# Fitting an antibody to a winged helix-turn-helix protein

A tryptophan on a helix, among lysines, arginines and a valine, marks the site studied here. The target is a winged helix-turn-helix domain-containing protein from Nocardioides, and the binder is an antibody Fv. All structures and binding outcomes are computed predictions, unsupported by experiment.

Target: MLAVQDVRLDPTSRQVWRGDREIRLSRKEFQLLHALMARPGDIVTRGELMADVWQTSFYTNSKTIDVHLGWLRRKLGDDPRKPTLITTHRGRGLRFEPVGDPVAR

Starting design: VH: QVQLQQSGAELVKPGASVKLSCKASGYDFTWFAIHWVKQRPGQGLEWIGEIDPYNGKTNYNQIFEGKATLTVDKSSTTAYLQLSSLTSEDSAVYYCARWDDDNKSLAYWGQGTSVTVSS VL: DIVMTQSPSSLTVTAGEKVTMTCKSSQSLYRSDYGVDLLTWYQQIPGQPPKLLIYWASDRYSGVPDRFTGSGSGTDFTLTISSVQAEDLAVYYCQNMSQKPYTFGVGTKLELK

Co-folded model of the target and the binder:
Amino acid sequence: MLAVQDVRLDPTSRQVWRGDREIRLSRKEFQLLHALMARPGDIVTRGELMADVWQTSFYTNSKTIDVHLGWLRRKLGDDPRKPTLITTHRGRGLRFEPVGDPVAR
Amino acid sequence: QVQLQQSGAELVKPGASVKLSCKASGYDFTWFAIHWVKQRPGQGLEWIGEIDPYNGKTNYNQIFEGKATLTVDKSSTTAYLQLSSLTSEDSAVYYCARWDDDNKSLAYWGQGTSVTVSS
Amino acid sequence: DIVMTQSPSSLTVTAGEKVTMTCKSSQSLYRSDYGVDLLTWYQQIPGQPPKLLIYWASDRYSGVPDRFTGSGSGTDFTLTISSVQAEDLAVYYCQNMSQKPYTFGVGTKLELK
Repeated sequence: MLAVQDVRLDPTSRQVWRGDREIRLSRKEFQLLHALMARPGDIVTRGELMADVWQTSFYTNSKTIDVHLGWLRRKLGDDPRKPTLITTHRGRGLRFEPVGDPVAR
Repeated sequence: QVQLQQSGAELVKPGASVKLSCKASGYDFTWFAIHWVKQRPGQGLEWIGEIDPYNGKTNYNQIFEGKATLTVDKSSTTAYLQLSSLTSEDSAVYYCARWDDDNKSLAYWGQGTSVTVSS
Repeated sequence: DIVMTQSPSSLTVTAGEKVTMTCKSSQSLYRSDYGVDLLTWYQQIPGQPPKLLIYWASDRYSGVPDRFTGSGSGTDFTLTISSVQAEDLAVYYCQNMSQKPYTFGVGTKLELK
């Protein structure tokens, strides 16, 4: 069981919750979330995500990551204009934030 | 790289059952649903249903409930379609196909298995 | 269940001609949670399994030539082949991927003169 902020992820059952509400994810959305939550606070590069989630050495189209990230954020209720869960770091990768916005708390 | 290898043609009698196999390779079997599709000679395609290889959960087209049973064997990375109480209407080519989350479509198909029901 | 209606049932054309075929669904295939129309086109060459051609109504699958164009939205969809080649002789199927059961159209058969 991984738990960061109010998001919980069970790798065994492949279930995810935001607070008390279960969130139904696609397999790719789950894999993307799992890869980020396994390293909270770390930037996971787009190259790492393509290798780990898409399992390809020759596939370089990172637009697939952005499509699934958009869907994942919508299902989690994570506003892409002002995200508190998953942040994009241009030219570097994605990060699952270990804590929410201190001002919003 | 992704391959779905289906079992050979079946010639069976009315009222019998048959179990068709779909051996998957080139990917992690438990991460992608397997779908089954029927095609009668000179006819279009019919969606039978899908199975989640991780937990065995199924969804059927209701017209195949009681006719079709989908199962998987994780250790052999093989999906199965069992057809029961065979009639001439079950004579068809049966395809397995793998779901692809990137396009929300059936991107990879087996070669098909022909089932012929005759007395 | 969503009914998929394809027309025409067959087309006979000369190589190099533009071909247009339609697919209509009995309900909208748009999914607001994905922001796309979940309509897929397949090509089936005789004796072969179907091949993924177009997904989300208008996106070409990897390796599909740019002479294939998908268009439309909601309930009305079109597949266009801008200049038909000999290898394009096939049956073309549309499929509803928006809600289960994932129903198919009956297909449009393309033949060359």

Residues are numbered sequentially along each chain, not by an antibody scheme. The starting design cannot be placed reliably on the target. Each variant is made from, and compared with, the best design so far.

## Variant 1

Would heavy-chain D101→L make this a poorer binder?

Result: Yes, it is predicted to be poorer. This CDR-H3 position trades a negative charge for a hydrophobic side chain. Neither version docks convincingly, so contacts cannot explain the decline. The starting design stays.

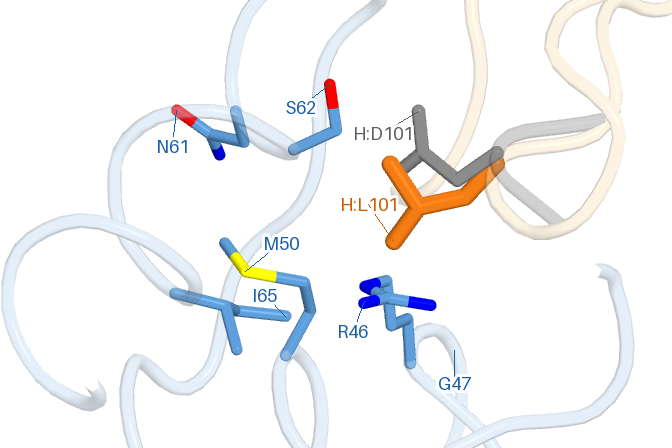
Heavy-chain D101→L, with the old binder overlaid on the new pose, shows the old side chain in gray, the new in orange, and target residues including R46, M50 and I65 in blue. In every panel, a dashed line is a polar contact in that particular model; the text goes by what most predictions agree on, which may be fewer bonds.

## Variant 2

Is predicted binding increased, decreased or unchanged by heavy-chain K104→R?

Result: Increased. A credible pose appears, in which this CDR-H3 arginine forms a salt bridge with target E29, hydrogen-bonds to H68 and lies against W71, despite the like charge of K75 nearby. Its flat guanidinium group probably combines these roles better than lysine's amine. The mutation is carried forward.

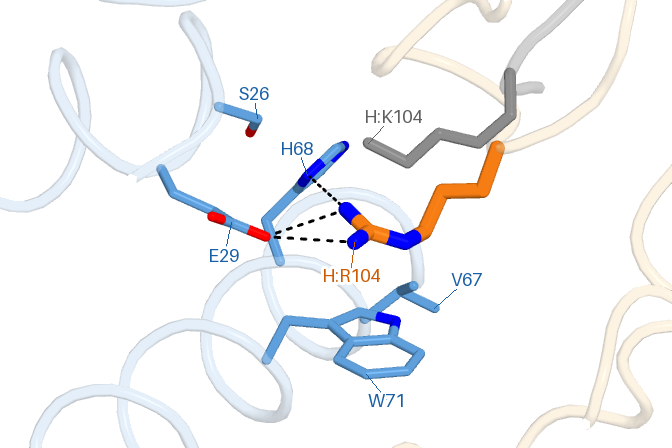
Heavy-chain K104→R is shown with target E29, H68 and W71.

## Variant 3

Is light-chain D59→N favourable or unfavourable for binding?

Result: Unfavourable, by prediction. In CDR-L2, a salt bridge with target K63 gives way to a hydrogen bond with N61. Heavy-chain D101 and D102 gain packing against target S26 and K28 respectively, but apparently too little to replace the charge pair. Aspartate stays.

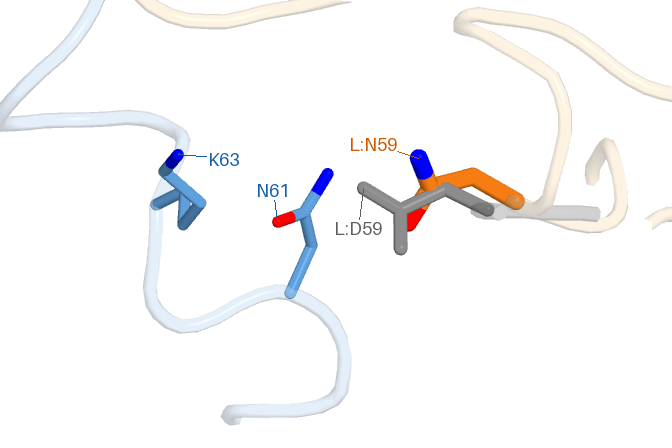
Light-chain D59→N is shown with target N61 and K63.

## Variant 4

What is the predicted binding consequence of heavy-chain F32→L + light-chain R31→K?

Result: Decline, and a large one. Beforehand, the CDR-H1 phenylalanine rests against target R27 and the CDR-L1 arginine sits near target R74; afterwards, the pose is uncertain. Losing an aromatic partner for R27 may matter, but the pair does not separate the causes. Neither is kept.

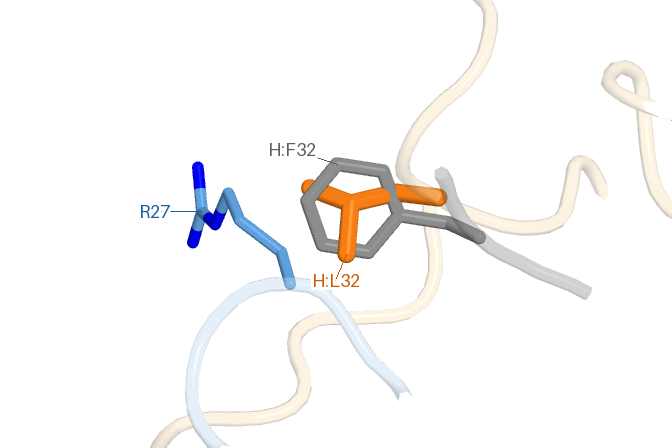
Heavy-chain F32→L is shown with target R27.

## Variant 5

Does heavy-chain D101→Q + light-chain D33→A do anything to binding?

Result: Yes, it greatly weakens predicted binding. Heavy-chain D101 hydrogen-bonds to the backbone of target R27 and K28, leans on K28 and bonds to H68 through its own backbone. Light-chain D33, in CDR-L1, only grazes target D66 and G70. The discarded variant has no dependable pose; the better-connected aspartate seems the costlier loss, though this is unproven.

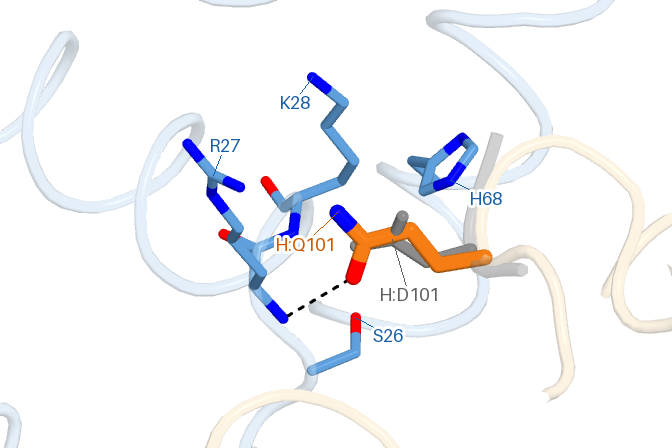
Heavy-chain D101→Q is shown with target R27, K28 and H68.

## Variant 6

How does light-chain V36→E affect recognition of the target?

Result: Modelled recognition suffers badly. The CDR-L1 valine nestles against target K63 and V67, and glutamate leaves the docking unresolved. Although lysine is positive, this spot probably offers its hydrocarbon stem, a poor neighbour for a carboxylate. Valine stays.

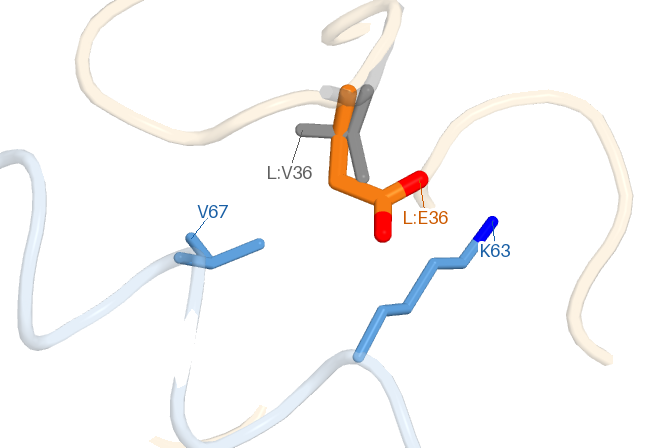
Light-chain V36→E is overlaid on the earlier pose beside target K63 and V67.

## Variant 7

Suppose heavy-chain D28→P were present. Would the binder be poorer?

Result: Yes, far poorer in the prediction. This CDR-H1 aspartate forms a salt bridge with target R14. Proline removes the charge and restricts the backbone, either of which could explain why no clear pose remains. It is dropped.

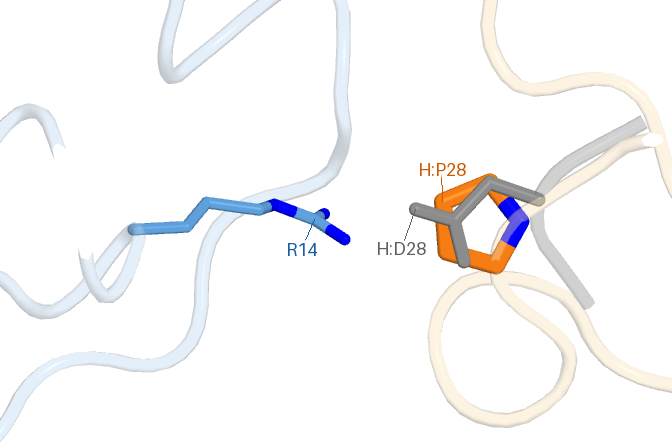
Heavy-chain D28→P is shown with target R14.

## Variant 8

Does light-chain D33→W leave expected binding increased, decreased or unchanged?

Result: Decreased, sharply. Aspartate merely brushes target D66 and G70, yet tryptophan unsettles the whole placement and is rejected. Contacts explain little here. Since the alanine-containing pair also fares badly, aspartate's charge or influence on loop shape may matter more than size.

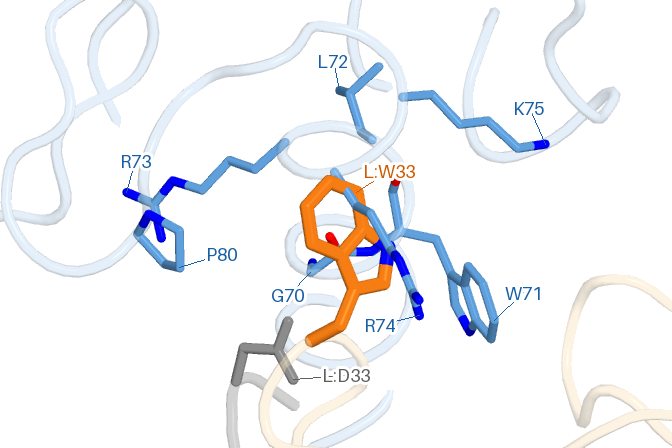
Light-chain D33→W is overlaid on the earlier pose near target G70, W71, R73 and R74.

## Variant 9

Is heavy-chain Y54→I favourable or unfavourable for predicted binding?

Result: Strongly unfavourable. The CDR-H2 tyrosine lies against target R24, and with isoleucine no trustworthy complex emerges. A branched aliphatic side chain presumably cannot replace the broad face a ring offers arginine. Tyrosine stays.

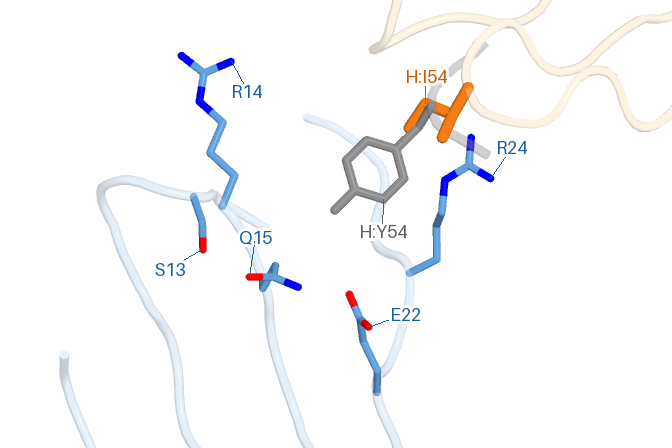
Heavy-chain Y54→I is shown with target S13, R14 and R24.

## Variant 10

Which word describes the computed effect of heavy-chain D28→S on binding?

Result: Decline, a steep one. Serine cannot form the salt bridge with target R14, and the pose becomes doubtful. Because serine lacks proline's backbone restriction, the missing negative charge is the likelier cause in both cases. Aspartate stays.

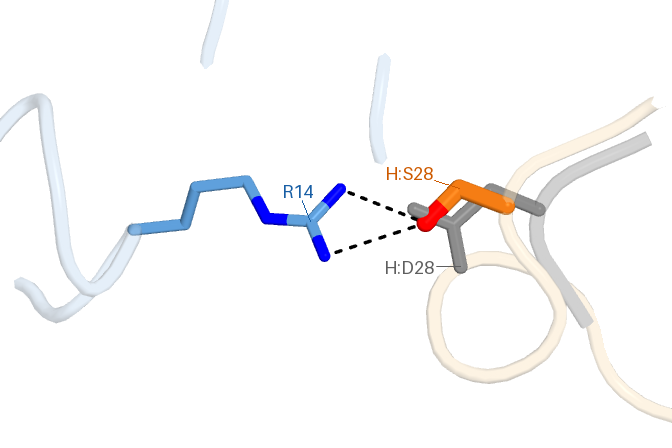
Heavy-chain D28→S is shown with target R14.

## Variant 11

Does heavy-chain W31→Q + light-chain V36→Y alter binding at all?

Result: Yes, binding is expected to be much weaker. The CDR-H1 tryptophan spreads across target R14, S26, R27 and F30, while the valine meets K63 and V67. The variant docks unreliably and is dropped. Glutamine may cover too little surface, or tyrosine may crowd its neighbours.

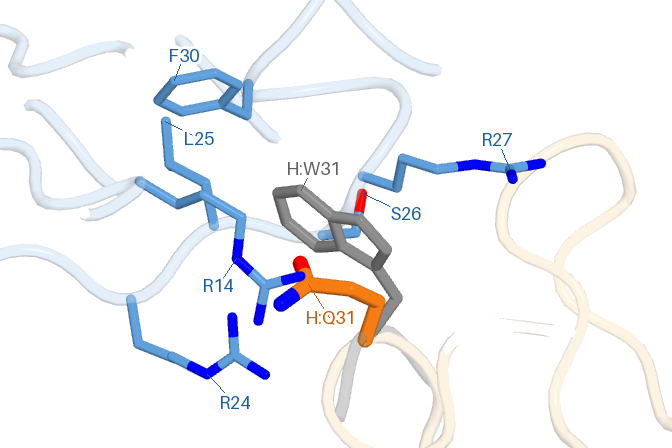
Heavy-chain W31→Q is overlaid on the earlier pose among target R14, S26, R27 and F30.

## Variant 12

What happens to recognition with heavy-chain Y54→E + light-chain Y34→M?

Result: Predicted recognition suffers severely. Two rings disappear, the first from target R24 and the second, in CDR-L1, from target V67, G70 and W71. No convincing pose survives, even though glutamate could in principle pair with arginine. Either loss could be responsible, and both tyrosines stay.

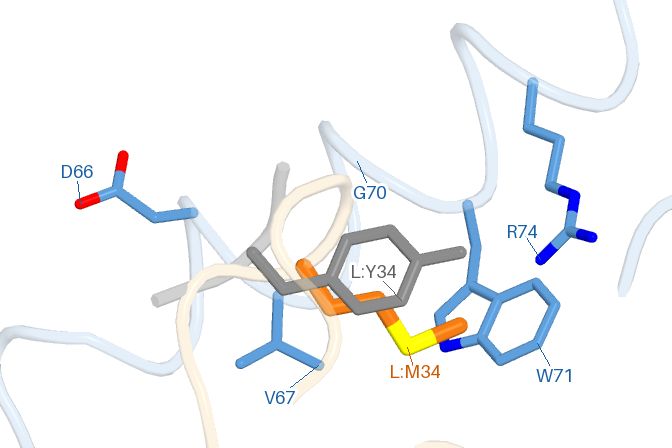
Light-chain Y34→M is overlaid on the earlier pose near target V67, G70 and W71.

## Variant 13

Would the antibody bind more poorly with heavy-chain F32→I?

Result: Yes, far more poorly, as modelled. Without the ring against target R27, the placement is uncertain. Together with the earlier leucine-containing pair, this suggests that hydrophobicity alone is insufficient and an aromatic face is needed. Phenylalanine stays.

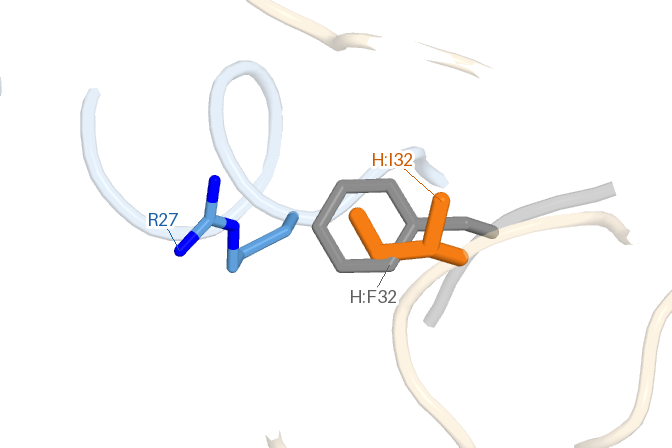
Heavy-chain F32→I is shown with target R27.

## Variant 14

Is computed binding increased, decreased or unchanged with light-chain M97→K?

Result: Increased. Neither residue at this CDR-L3 position touches the target consistently, so the effect is probably indirect. Heavy-chain D101 gains packing against target R27 but loses its bonds to the R27 and K28 backbone. Heavy-chain R104 gains a hydrogen bond to target S26, and heavy-chain D102 loses its salt bridge with target K28. These mixed shifts do not clearly explain the gain. Lysine is carried forward.

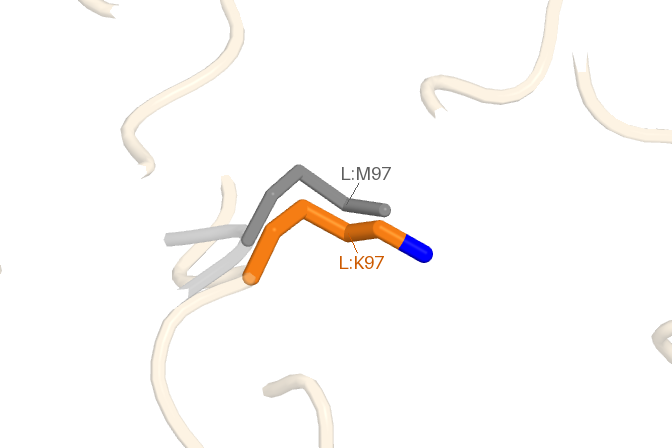
Light-chain M97→K is shown with no target residue near enough to draw.

## Variant 15

Is heavy-chain W99→T + light-chain D37→N favourable or unfavourable?

Result: Favourable for predicted binding. The CDR-H3 tryptophan touches target S26, whereas threonine makes no lasting contact, nor does either residue at the CDR-L1 position. Heavy-chain D101 also loses packing against target R27 and K28, and heavy-chain R104 its bond to target S26. Lost contacts do not explain an improvement, and neither mutation can be credited alone. Both are carried forward.

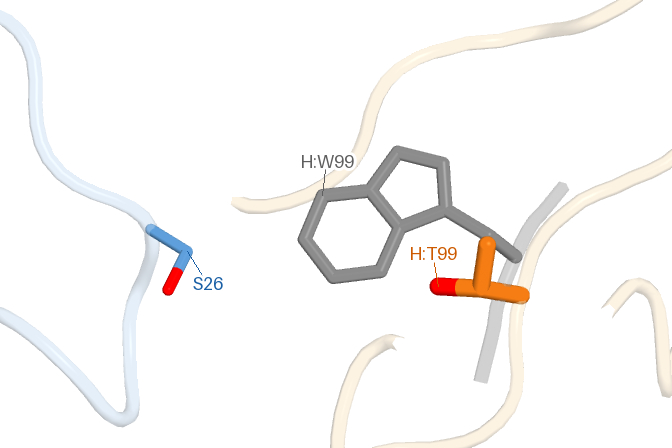
Heavy-chain W99→T is shown with target S26.

## Variant 16

What does heavy-chain N103→G + light-chain R31→I mean for modelled binding?

Result: Decline. The CDR-H3 asparagine skims target S26 and W71, and glycine skims only W71. Isoleucine removes a positive charge near target R74 but scarcely reaches that residue. Glycine might loosen the loop, though its effect is not isolated. Neither is kept.

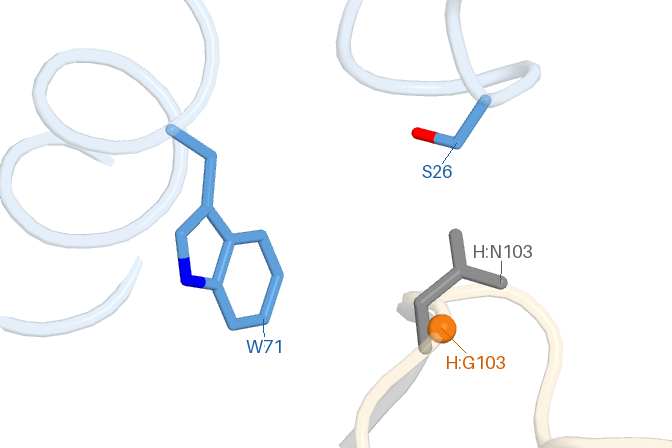
Heavy-chain N103→G is shown with target S26 and W71.

## Variant 17

Does light-chain R31→M do anything to binding?

Result: Not really; it is predicted to be neutral. Methionine removes the like charge beside target R74 and makes only glancing contact, suggesting that the repulsion costs little. The best design so far is unchanged.

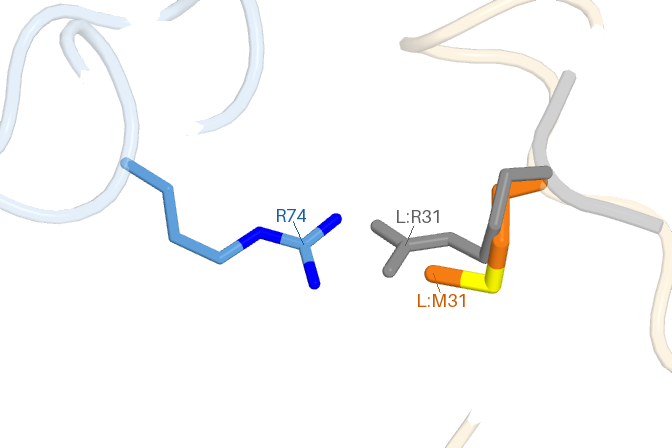
Light-chain R31→M is shown with target R74.

## What this target wants from a binder

The overall best is variant 15, which carries heavy-chain W99→T + K104→R and light-chain D37→N + M97→K. It has a confidently modelled interface and is predicted to bind far better than the start.

Final design: VH: QVQLQQSGAELVKPGASVKLSCKASGYDFTWFAIHWVKQRPGQGLEWIGEIDPYNGKTNYNQIFEGKATLTVDKSSTTAYLQLSSLTSEDSAVYYCARTDDDNRSLAYWGQGTSVTVSS VL: DIVMTQSPSSLTVTAGEKVTMTCKSSQSLYRSDYGVNLLTWYQQIPGQPPKLLIYWASDRYSGVPDRFTGSGSGTDFTLTISSVQAEDLAVYYCQNKSQKPYTFGVGTKLELK

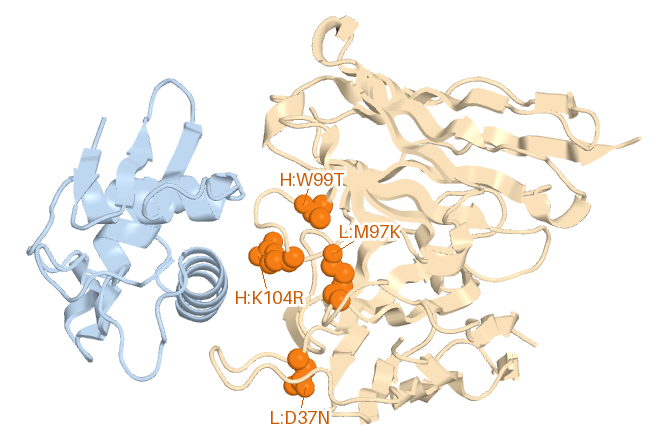
The final complex shows the target in pale blue and the binder in pale orange, with side chains that differ from the start as orange spheres.

The predictions favor acidic side chains facing the target's positive charges. Heavy-chain D28, D52, D101 and D102 pair with target R14, R24, R27 and K28 respectively, and light-chain D59 pairs with target K63. Single mutations support this most clearly at heavy-chain D28 and light-chain D59.

They also favor aromatic faces. Heavy-chain W31, F32 and Y54 lie against target arginines, while light-chain Y34 and W56 cover the helix running from target K63 to W71, alongside the small, hydrophobic light-chain V36.

Arginine is preferred to lysine at heavy-chain position 104, although it is not among the final design's steady contacts. Light-chain K97 and the pairing of heavy-chain T99 with light-chain N37 also appear to help indirectly.

The predictions argue against neutralising the salt bridges, replacing the rings that face arginines with aliphatic side chains, or placing glutamate at light-chain position 36. Even a residue with little contact, such as light-chain D33, may not be free to change.